Engineer: A lysine stands out at this site on MhqR, an HTH-type transcriptional regulator: two antibody tryptophans lie against it, and two backbone groups hydrogen-bond to it.

The target is: MAENLSLKAFVVLMKSSKTIQERVKQDIQSYGMKTSEFAILETLFHKGRQTVRQISEAVLINTGSITYVIDKLETKGLLEREHCKEDRRVVYIQITNKGTELMQEIFPKHQQVIEDLFEGVSKEDMRVVIETLKKVGLKA

The starting antibody Fv is: VH: QVQLVQSGAEVKKPGASVKVSCKAFGYTFTDHVIHWVRQAPGQGLEWVGWISPRFDLLNYAQKFQGRVTMTRDTSISTAYMELSRLRSDDTAVYYCARQDPKKWALDIWGQGTMVTVSS VL: DIQMTQSPSSVSASVGDRVTIACRASESIKSWLNWYQQRPGKAPQLLIYAASKLHSGVPSRFSGSGSGTDFTLTINSLQPEDFATYYCQQSLVGPMTFGGGTKLEIK

In silico complex, binder last:
Amino acid sequence: MAENLSLKAFVVLMKSSKTIQERVKQDIQSYGMKTSEFAILETLFHKGRQTVRQISEAVLINTGSITYVIDKLETKGLLEREHCKEDRRVVYIQITNKGTELMQEIFPKHQQVIEDLFEGVSKEDMRVVIETLKKVGLKA
Amino acid sequence: QVQLVQSGAEVKKPGASVKVSCKAFGYTFTDHVIHWVRQAPGQGLEWVGWISPRFDLLNYAQKFQGRVTMTRDTSISTAYMELSRLRSDDTAVYYCARQDPKKWALDIWGQGTMVTVSS
Amino acid sequence: DIQMTQSPSSVSASVGDRVTIACRASESIKSWLNWYQQRPGKAPQLLIYAASKLHSGVPSRFSGSGSGTDFTLTINSLQPEDFATYYCQQSLVGPMTFGGGTKLEIK
């Protein structure tokens, strides 16, 4: 069969994504955390306080499932809930000092793990990959 | 003066449980992760898992998942490892070791606890 | 899990010799590698971290090198106290696996 670049690119993208996700999951698990827990803490650590909806949109977790994970992290003292004084229907989630300390301790190593996945890839090629995947993903 | 002191040797029968203690001296217990590593007679080192005393986070090797429980009591600077449903191939020296958080290496080790499982 | 393979499993050497011990990771661990020394009947002791950095109090005759998947521990001018078993360990991801060990014996 003649080479079909769209089919080849699709297969390569899917296989590479699977490999990368597994390595990232292994790293997160080595800190004693599930992927969902890390994703929530990472969002709060970088973006500051968020509503449950904002977190759910950022980490692709169903609102119901995310509430369970938030409860678990709150029990550990890593995040906390705060009701908006002006509208008590609005609940904000924010990382605690303890959660911030945890993320400050582990995130530098996590960042190194992500960088190592792209070892041997030039900055120019990385920019091309980012732009190309944006074009594909925004159309989908 | 920084040291980890472990509980004494144990002799157990198959199916029993053992709980090994590891008491920290000379440093702030909650500043360091504690690893558990075992060594069967004449064999190499095998990583069992670790516990973060400050964050109460755990990571167990898959081989021990479901049989190992790691806990700590921060009021007495002590970590614990409990291994259940013991088999003869669990016979080993069990070490606790402190992790240096910046080096990601085990810089202080306990003296080891011999656990013998025999019928 | 990242597999750590050490070679040789044992080596005989004389006081004053230079010895090199190899450690290979099944996947790149960049420089996240530690070396430990275990004397008979004793707990292991940290020698080297981050592939090449000497732990406090470790004699300069010990050195580590390598990056990626291939690493070496070198002991220059062996002393009587260096006859022990040496283990590498990767510290990149859990489980933080050890190599099988290399026993260094006096001859």
């Amino acid at each position: 069969m003649a080479e079909n670049l769209s089919l080849k690119a699709f297969v390569v993208l899917m296989k590479s994504s699977k490999t990368i996700q597994e390595r990232v999951k292994q790293d997160i698990q080595s800190y004693g955390m599930k992927t969902s827990e890390f994703a929530i803490l990472e969002t709060l650590f970088h973006k500051g306080r968020q509503t449950v909806r904002q977190i759910s949109e950022a980490v692709l977790i169903n609102t119901g499932s995310i509430t369970y994970v938030i409860d678990k992290l709150e029990t550990k003292g890593l995040l906390e809930r705060e009701h908006c004084k002006e509208d008590r229907r609005v609940v904000y989630i924010q990382i605690t000092n303890k959660g911030t300390e945890l993320m400050q301790e582990i995130f530098p190593k996590h960042q190194q793990v992500i960088e190592d996945l792209f070892e041997g890839v030039s900055k120019e090629d990385m920019r091309v990959v980012i732009e190309t995947l944006k074009k594909v993903g925004l159309k989908a | 003066q920084v040291q980890l002191v472990q509980s004494g040797a144990e002799v157990k029968k198959p199916g029993a449980s053992v709980k090994v203690s590891c008491k920290a001296f000379g440093y702030t217990f909650t500043d360091h992760v504690i690893h558990w590593v075992r060594q069967a007679p004449g064999q190499g080192l095998e990583w069992v898992g670790w516990i973060s005393p400050r964050f109460d986070l755990l990571n167990y090797a898959q081989k021990f998942q479901g049989r190992v429980t790691m806990t700590r009591d921060t009021s007495i600077s002590t970590a614990y490892m409990e291994l259940s449903r013991l088999r003869s191939d669990d016979t080993a020296v069990y070490y606790c070791a402190r992790q240096d958080p910046k080096k990601w290496a085990l810089d202080i080790w306990g003296q080891g606890t011999m656990v013998t499982v025999s019928s | 899990d990242i597999q750590m393979t050490q070679s040789p499993s044992s080596v005989s050497a004389s006081v004053g010799d230079r010895v090199t011990i190899a450690c290979r990771a099944s996947e790149s661990i960049k420089s996240w590698l530690n070396w430990y020394q275990q004397r008979p009947g004793k707990a292991p002791q940290l020698l080297i971290y981050a592939a090449s950095k000497l732990h406090s109090g470790v004699p300069s005759r010990f050195s580590g090198s390598g990056s990626g998947t291939d690493f070496t521990l070198t002991i220059n001018s062996l002393q009587p106290e260096d006859f022990a078993t040496y283990y590498c360990q990767q510290s990149l991801v859990g489980p933080m696996t050890f190599g099988g060990g290399t026993k260094l014996e006096i001859k």

How should I read the comparisons?

Analyst: The structures are models, and every effect on binding is an estimate untested by experiment. HC and LC mark the binder's heavy and light chains, each numbered sequentially; other residues are the target's. The parent is the best design so far.

Engineer: HC Trp104, in CDR-H3, rests against target Tyr31 and Lys109. Judge HC Trp104 to Asp: does predicted binding drop?

Analyst: Yes, it drops sharply, and no reliable pose emerges. A small acid probably cannot replace the broad ring covering the tyrosine and the lysine's hydrocarbon stem.

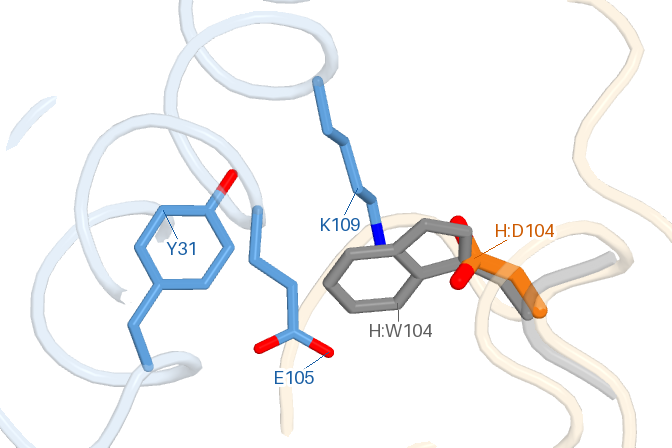
HC Trp104 to Asp overlaid on the parent's pose, with the old side chain gray, the new orange, and target Tyr31, Glu105 and Lys109 blue. In every panel, a dashed line is a polar contact in that particular model; only those that persist from model to model count as bonds in the text.

Engineer: HC Arg54, in CDR-H2, only grazes target Lys98 and Glu101. Characterise the outcome of HC Arg54 to Ile.

Analyst: Predicted binding is severely impaired, and the binder's placement becomes uncertain. Such faint contacts hardly explain that, though positive charge near Glu101 may matter.

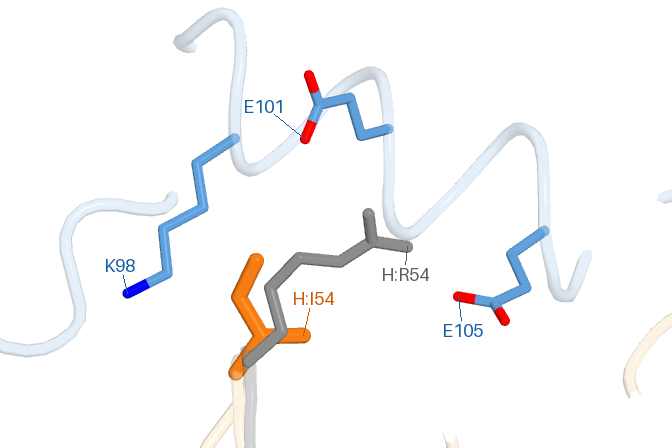
HC Arg54 to Ile on the parent's pose, with target Lys98, Glu101 and Glu105.

Engineer: Back at target Tyr31 and Lys109, sort HC Trp104 to Phe: stronger binder, weaker binder or no change?

Analyst: A much weaker binder, by prediction, with no dependable pose. Aromatic character alone seems insufficient; the site probably needs tryptophan's larger double ring.

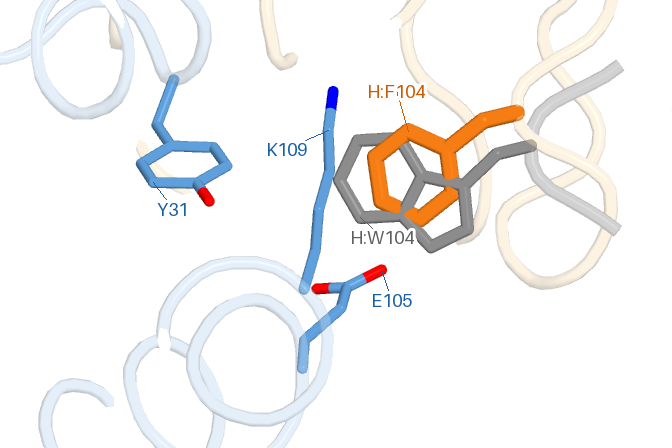
HC Trp104 to Phe, with target Tyr31, Glu105 and Lys109.

Engineer: HC Phe55, in CDR-H2, lies on target Lys98, Glu101 and Leu102. True or false: HC Phe55 to Val would outperform the parent.

Analyst: False, it is predicted to underperform badly, without a settled pose. Valine is hydrophobic too, but probably too short to span this stretch of helix.

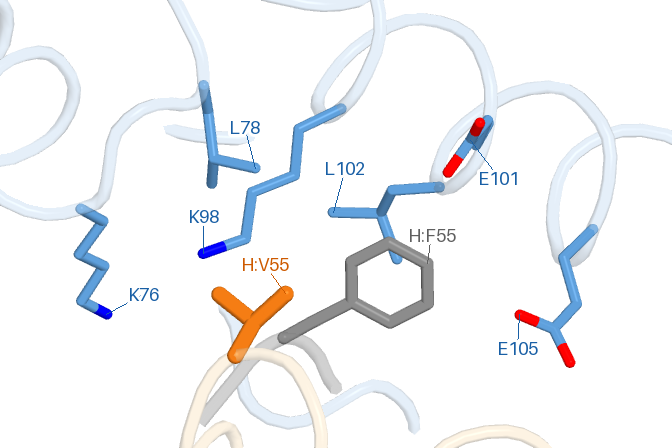
HC Phe55 to Val on the parent's pose, with target Lys98, Glu101 and Leu102.

Engineer: HC Pro101 in CDR-H3 brushes target Glu105, and LC Lys30 in CDR-L1 forms a salt bridge with Asp116. Should HC Pro101 to Lys with LC Lys30 to Gln bind worse?

Analyst: No, it is expected to bind better, and becomes the parent. HC Lys101 settles against Glu105, while LC Gln30 touches Asp116 without the bridge. Positive charge near Glu105 may help, but neither mutation is isolated.

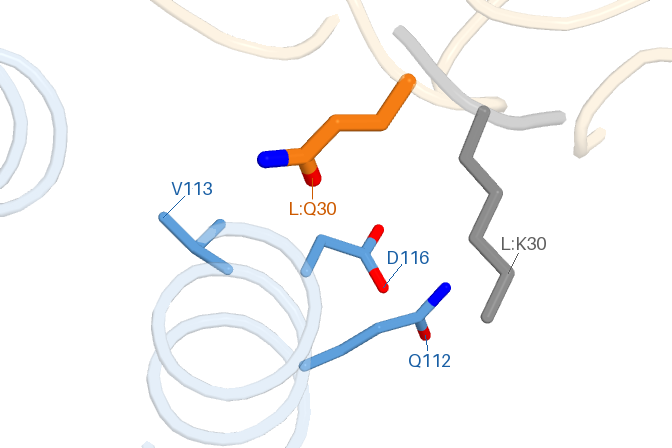
LC Lys30 to Gln, with target Gln112, Val113 and Asp116.

Engineer: LC Gly94, in CDR-L3, scarcely reaches target Ser30. Does LC Gly94 to Val retain less affinity than the parent?

Analyst: No, it holds far more in the prediction, and is carried forward. Valine sits against Ser30, plausibly filling space that glycine, lacking a side chain, leaves empty.

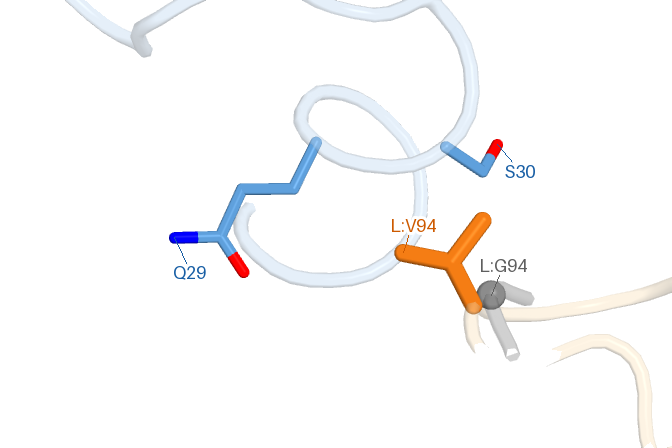
LC Gly94 to Val, with target Gln29 and Ser30.

Engineer: With that valine on target Ser30, judge LC Val94 to Pro: does predicted binding drop?

Analyst: Yes, it drops, so valine stays. Proline touches both Gln29 and Ser30, so lost contact is no explanation. Its ring may constrain the loop unfavorably.

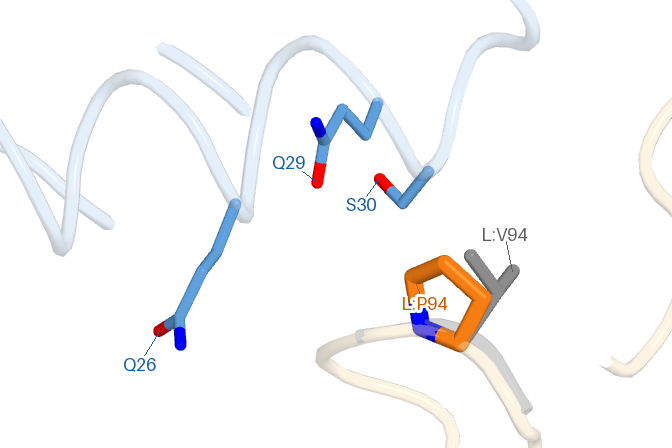
LC Val94 to Pro, with target Gln26, Gln29 and Ser30.

Engineer: HC Phe55 now covers target Lys98, Glu101, Leu102 and Glu105. Characterise HC Phe55 to Asn.

Analyst: Greatly impaired binding is predicted, with no trustworthy pose. Both a polar and a nonpolar smaller residue fall short here, suggesting that the ring's broad surface matters.

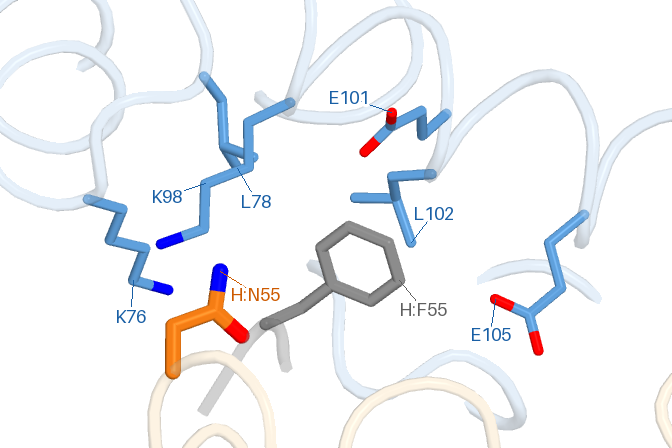
HC Phe55 to Asn on the parent's pose, with target Lys98, Glu101, Leu102 and Glu105.

Engineer: HC Trp50, in CDR-H2, leans on target Tyr31 and Gly32. Is HC Trp50 to Tyr stronger, weaker or unchanged?

Analyst: Essentially unchanged in predicted binding, so the parent stands. Tyrosine hydrogen-bonds to the backbone of Ser30 and Gly32, where a helix gives way to a loop, perhaps offsetting the lost packing.

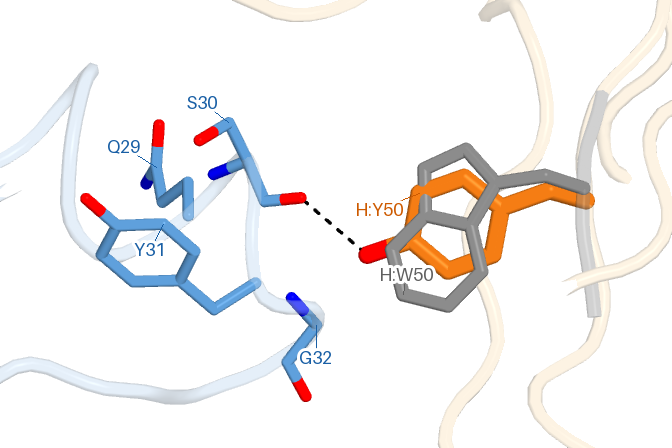
HC Trp50 to Tyr, with target Ser30, Tyr31 and Gly32.

Engineer: HC Arg54 now forms a salt bridge with target Glu101. LC Gln30 touches Asp116 and hydrogen-bonds to Val113's backbone. True or false: HC Arg54 to Lys with LC Gln30 to Lys would outperform the parent.

Analyst: False, the two are predicted to roughly tie, and neither mutation is kept. HC Lys54 preserves the bridge and makes a backbone hydrogen bond with Lys98. LC Lys30 pairs with Asp116 and Glu119, while LC Val93 loses contact with Gln26. The gains and losses may cancel.

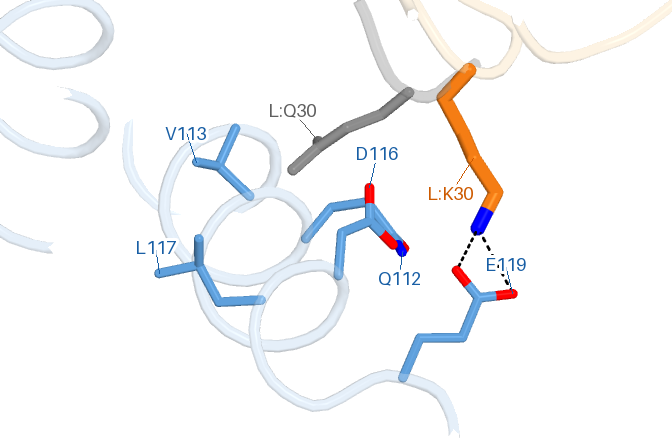
LC Gln30 to Lys, with target Val113, Asp116 and Glu119.

Engineer: In CDR-H2, HC Trp50 meets target Tyr31 and Gly32, and HC Leu57 meets Leu102. Should HC Trp50 to Tyr with HC Leu57 to Asp bind worse?

Analyst: Yes, far worse as modelled, with no clear pose. Since the tyrosine alone is tolerated, aspartate is the likely cause: it would put a charge against a hydrophobic leucine.

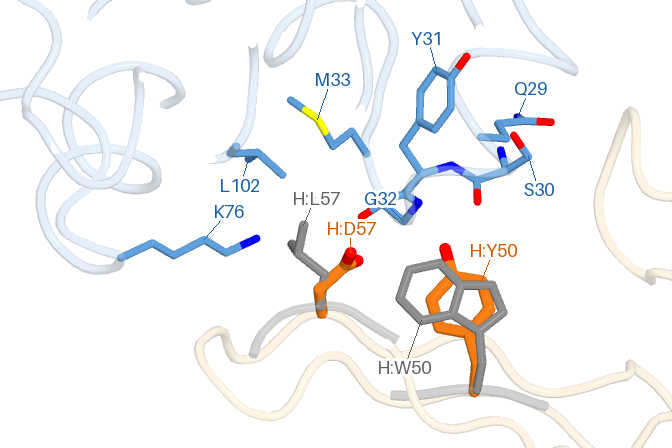
HC Leu57 to Asp and HC Trp50 to Tyr on the parent's pose, with target Tyr31, Gly32 and Leu102.

Engineer: HC Asn59 in CDR-H2 hydrogen-bonds to target Gln29's backbone, and LC Val93 in CDR-L3 touches Gln26. Does HC Asn59 to Ser with LC Val93 to Tyr retain less affinity?

Analyst: No, it retains about the same predicted affinity, and the parent stays. Serine makes no lasting contact, while tyrosine reaches Gln26 and Asp27. Either the hydrogen bond matters little or the added packing compensates.

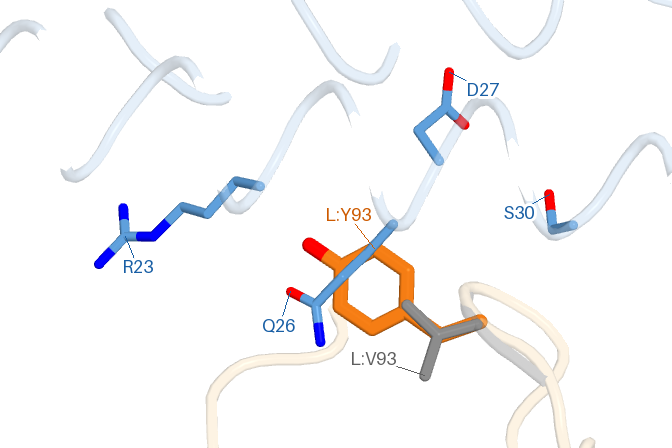
LC Val93 to Tyr, with target Gln26 and Asp27.

Engineer: LC Leu92, in CDR-L3, touches target Arg23 and hydrogen-bonds through its backbone to Lys109. Judge LC Leu92 to His: does predicted binding drop?

Analyst: No, it holds steady, and leucine remains. Histidine rests on Val113 and keeps the bond to Lys109, probably because a backbone bond depends little on the side chain.

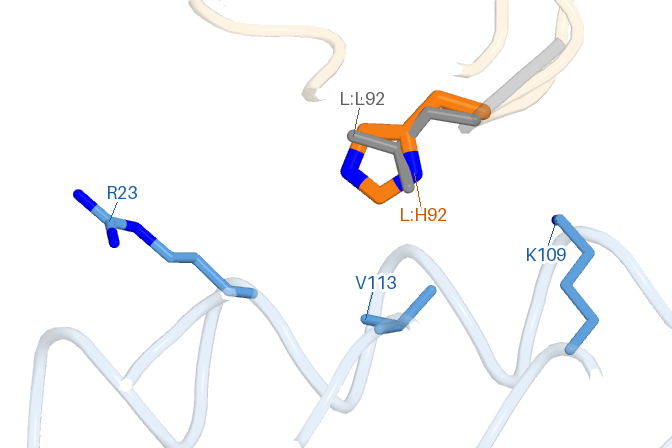
LC Leu92 to His, with target Arg23, Lys109 and Val113.

Engineer: HC Gln99, in CDR-H3, has no consistent contact with the target. Characterise HC Gln99 to Arg.

Analyst: Improved binding is predicted, making this the parent. Arginine forms a salt bridge with target Glu105, although the backbone bond from LC Ser91 to Lys109 disappears. The longer, charged side chain apparently gains more than that costs.

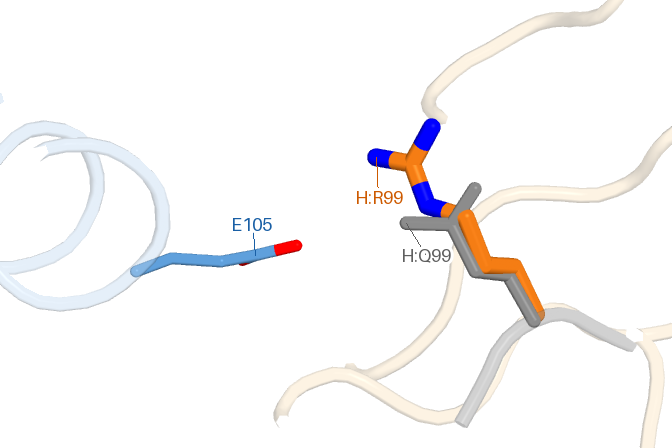
HC Gln99 to Arg, with target Glu105.

Engineer: HC Arg54 bridges to target Glu101 and makes a backbone hydrogen bond with Lys98. LC Trp32, in CDR-L1, covers Lys109, Gln112 and Val113. Sort HC Arg54 to Trp with LC Trp32 to Ile: stronger, weaker or no change?

Analyst: Much weaker in predicted binding, so the parent stands. The pose shifts: HC Trp54 meets Leu102 and makes a backbone bond with Lys76, while LC Ile32 keeps only Lys109. HC Phe55 leaves Lys98 and Glu101 for Gly32, Met33 and Lys76, and HC Leu57 loses Leu102. The missing charge, the missing ring or both could be responsible.

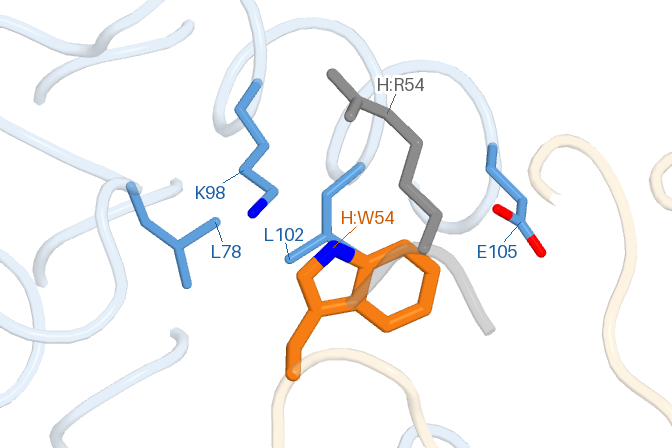
HC Arg54 to Trp, with the parent overlaid on the variant's pose beside target Leu78, Lys98, Leu102 and Glu105.

Engineer: LC Val94 still sits on target Ser30. True or false: LC Val94 to Glu would outperform the parent.

Analyst: False, it is expected to underperform by a wide margin. Glutamate still touches Ser30, LC Leu92 gains Arg23, and HC Arg54 loses its bond with Lys98. Those changes hardly explain so large a loss; partly burying a charge may be the cost.

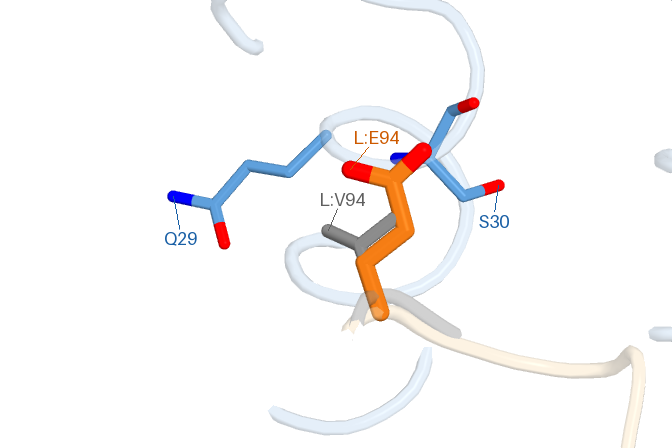
LC Val94 to Glu, with target Gln29 and Ser30.

Engineer: HC Asn59 bonds to target Gln29's backbone, while LC Leu92 bonds to Lys109 and now touches Val113. Should HC Asn59 to Ser with LC Leu92 to Ile bind worse?

Analyst: No, about the same by prediction, and neither is kept. Isoleucine preserves both contacts, and serine again has no stable partner, suggesting that the Gln29 bond is dispensable.

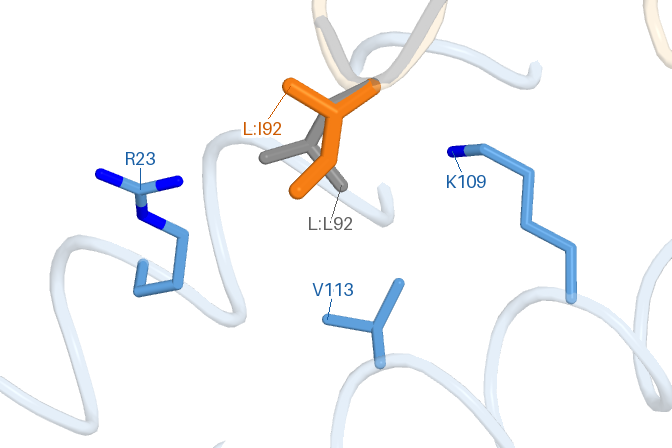
LC Leu92 to Ile, with target Arg23, Lys109 and Val113.

Engineer: Which design comes out best overall?

Analyst: The one carrying HC Gln99 to Arg, HC Pro101 to Lys, LC Lys30 to Gln and LC Gly94 to Val. It is predicted to bind far better than the start, with a confidently modelled interface.

Its sequence is: VH: QVQLVQSGAEVKKPGASVKVSCKAFGYTFTDHVIHWVRQAPGQGLEWVGWISPRFDLLNYAQKFQGRVTMTRDTSISTAYMELSRLRSDDTAVYYCARRDKKKWALDIWGQGTMVTVSS VL: DIQMTQSPSSVSASVGDRVTIACRASESIQSWLNWYQQRPGKAPQLLIYAASKLHSGVPSRFSGSGSGTDFTLTINSLQPEDFATYYCQQSLVVPMTFGGGTKLEIK

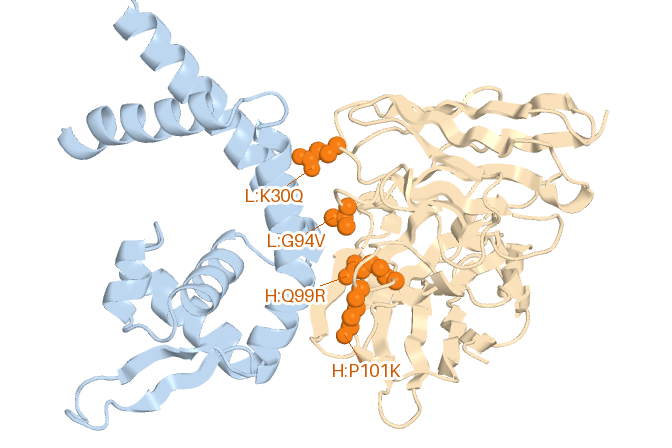
The final complex, with the target pale blue, the binder pale orange and side chains that differ from the start as orange spheres.

Engineer: What does this target want from a binder?

Analyst: The predictions favor large rings against its helices: tryptophan at HC 104 on target Tyr31, Ile106 and Lys109, and phenylalanine at HC 55 on Lys98, Glu101 and Leu102, with hydrophobic HC Leu57 alongside. They favor positive charges facing the target's glutamates, at HC 54 for Glu101 and HC 99 for Glu105, and a compact, nonpolar valine at LC 94 on Ser30. HC Lys101, LC Gln30 and LC Trp32 may contribute, but their evidence comes only from paired mutations.

HC 50, HC 59, LC 92 and LC 93 appear more tolerant. The predictions argue against shrinking HC Trp104 or HC Phe55, removing the charge at HC 54, placing an acid at HC 57 or LC 94, and putting proline at LC 94.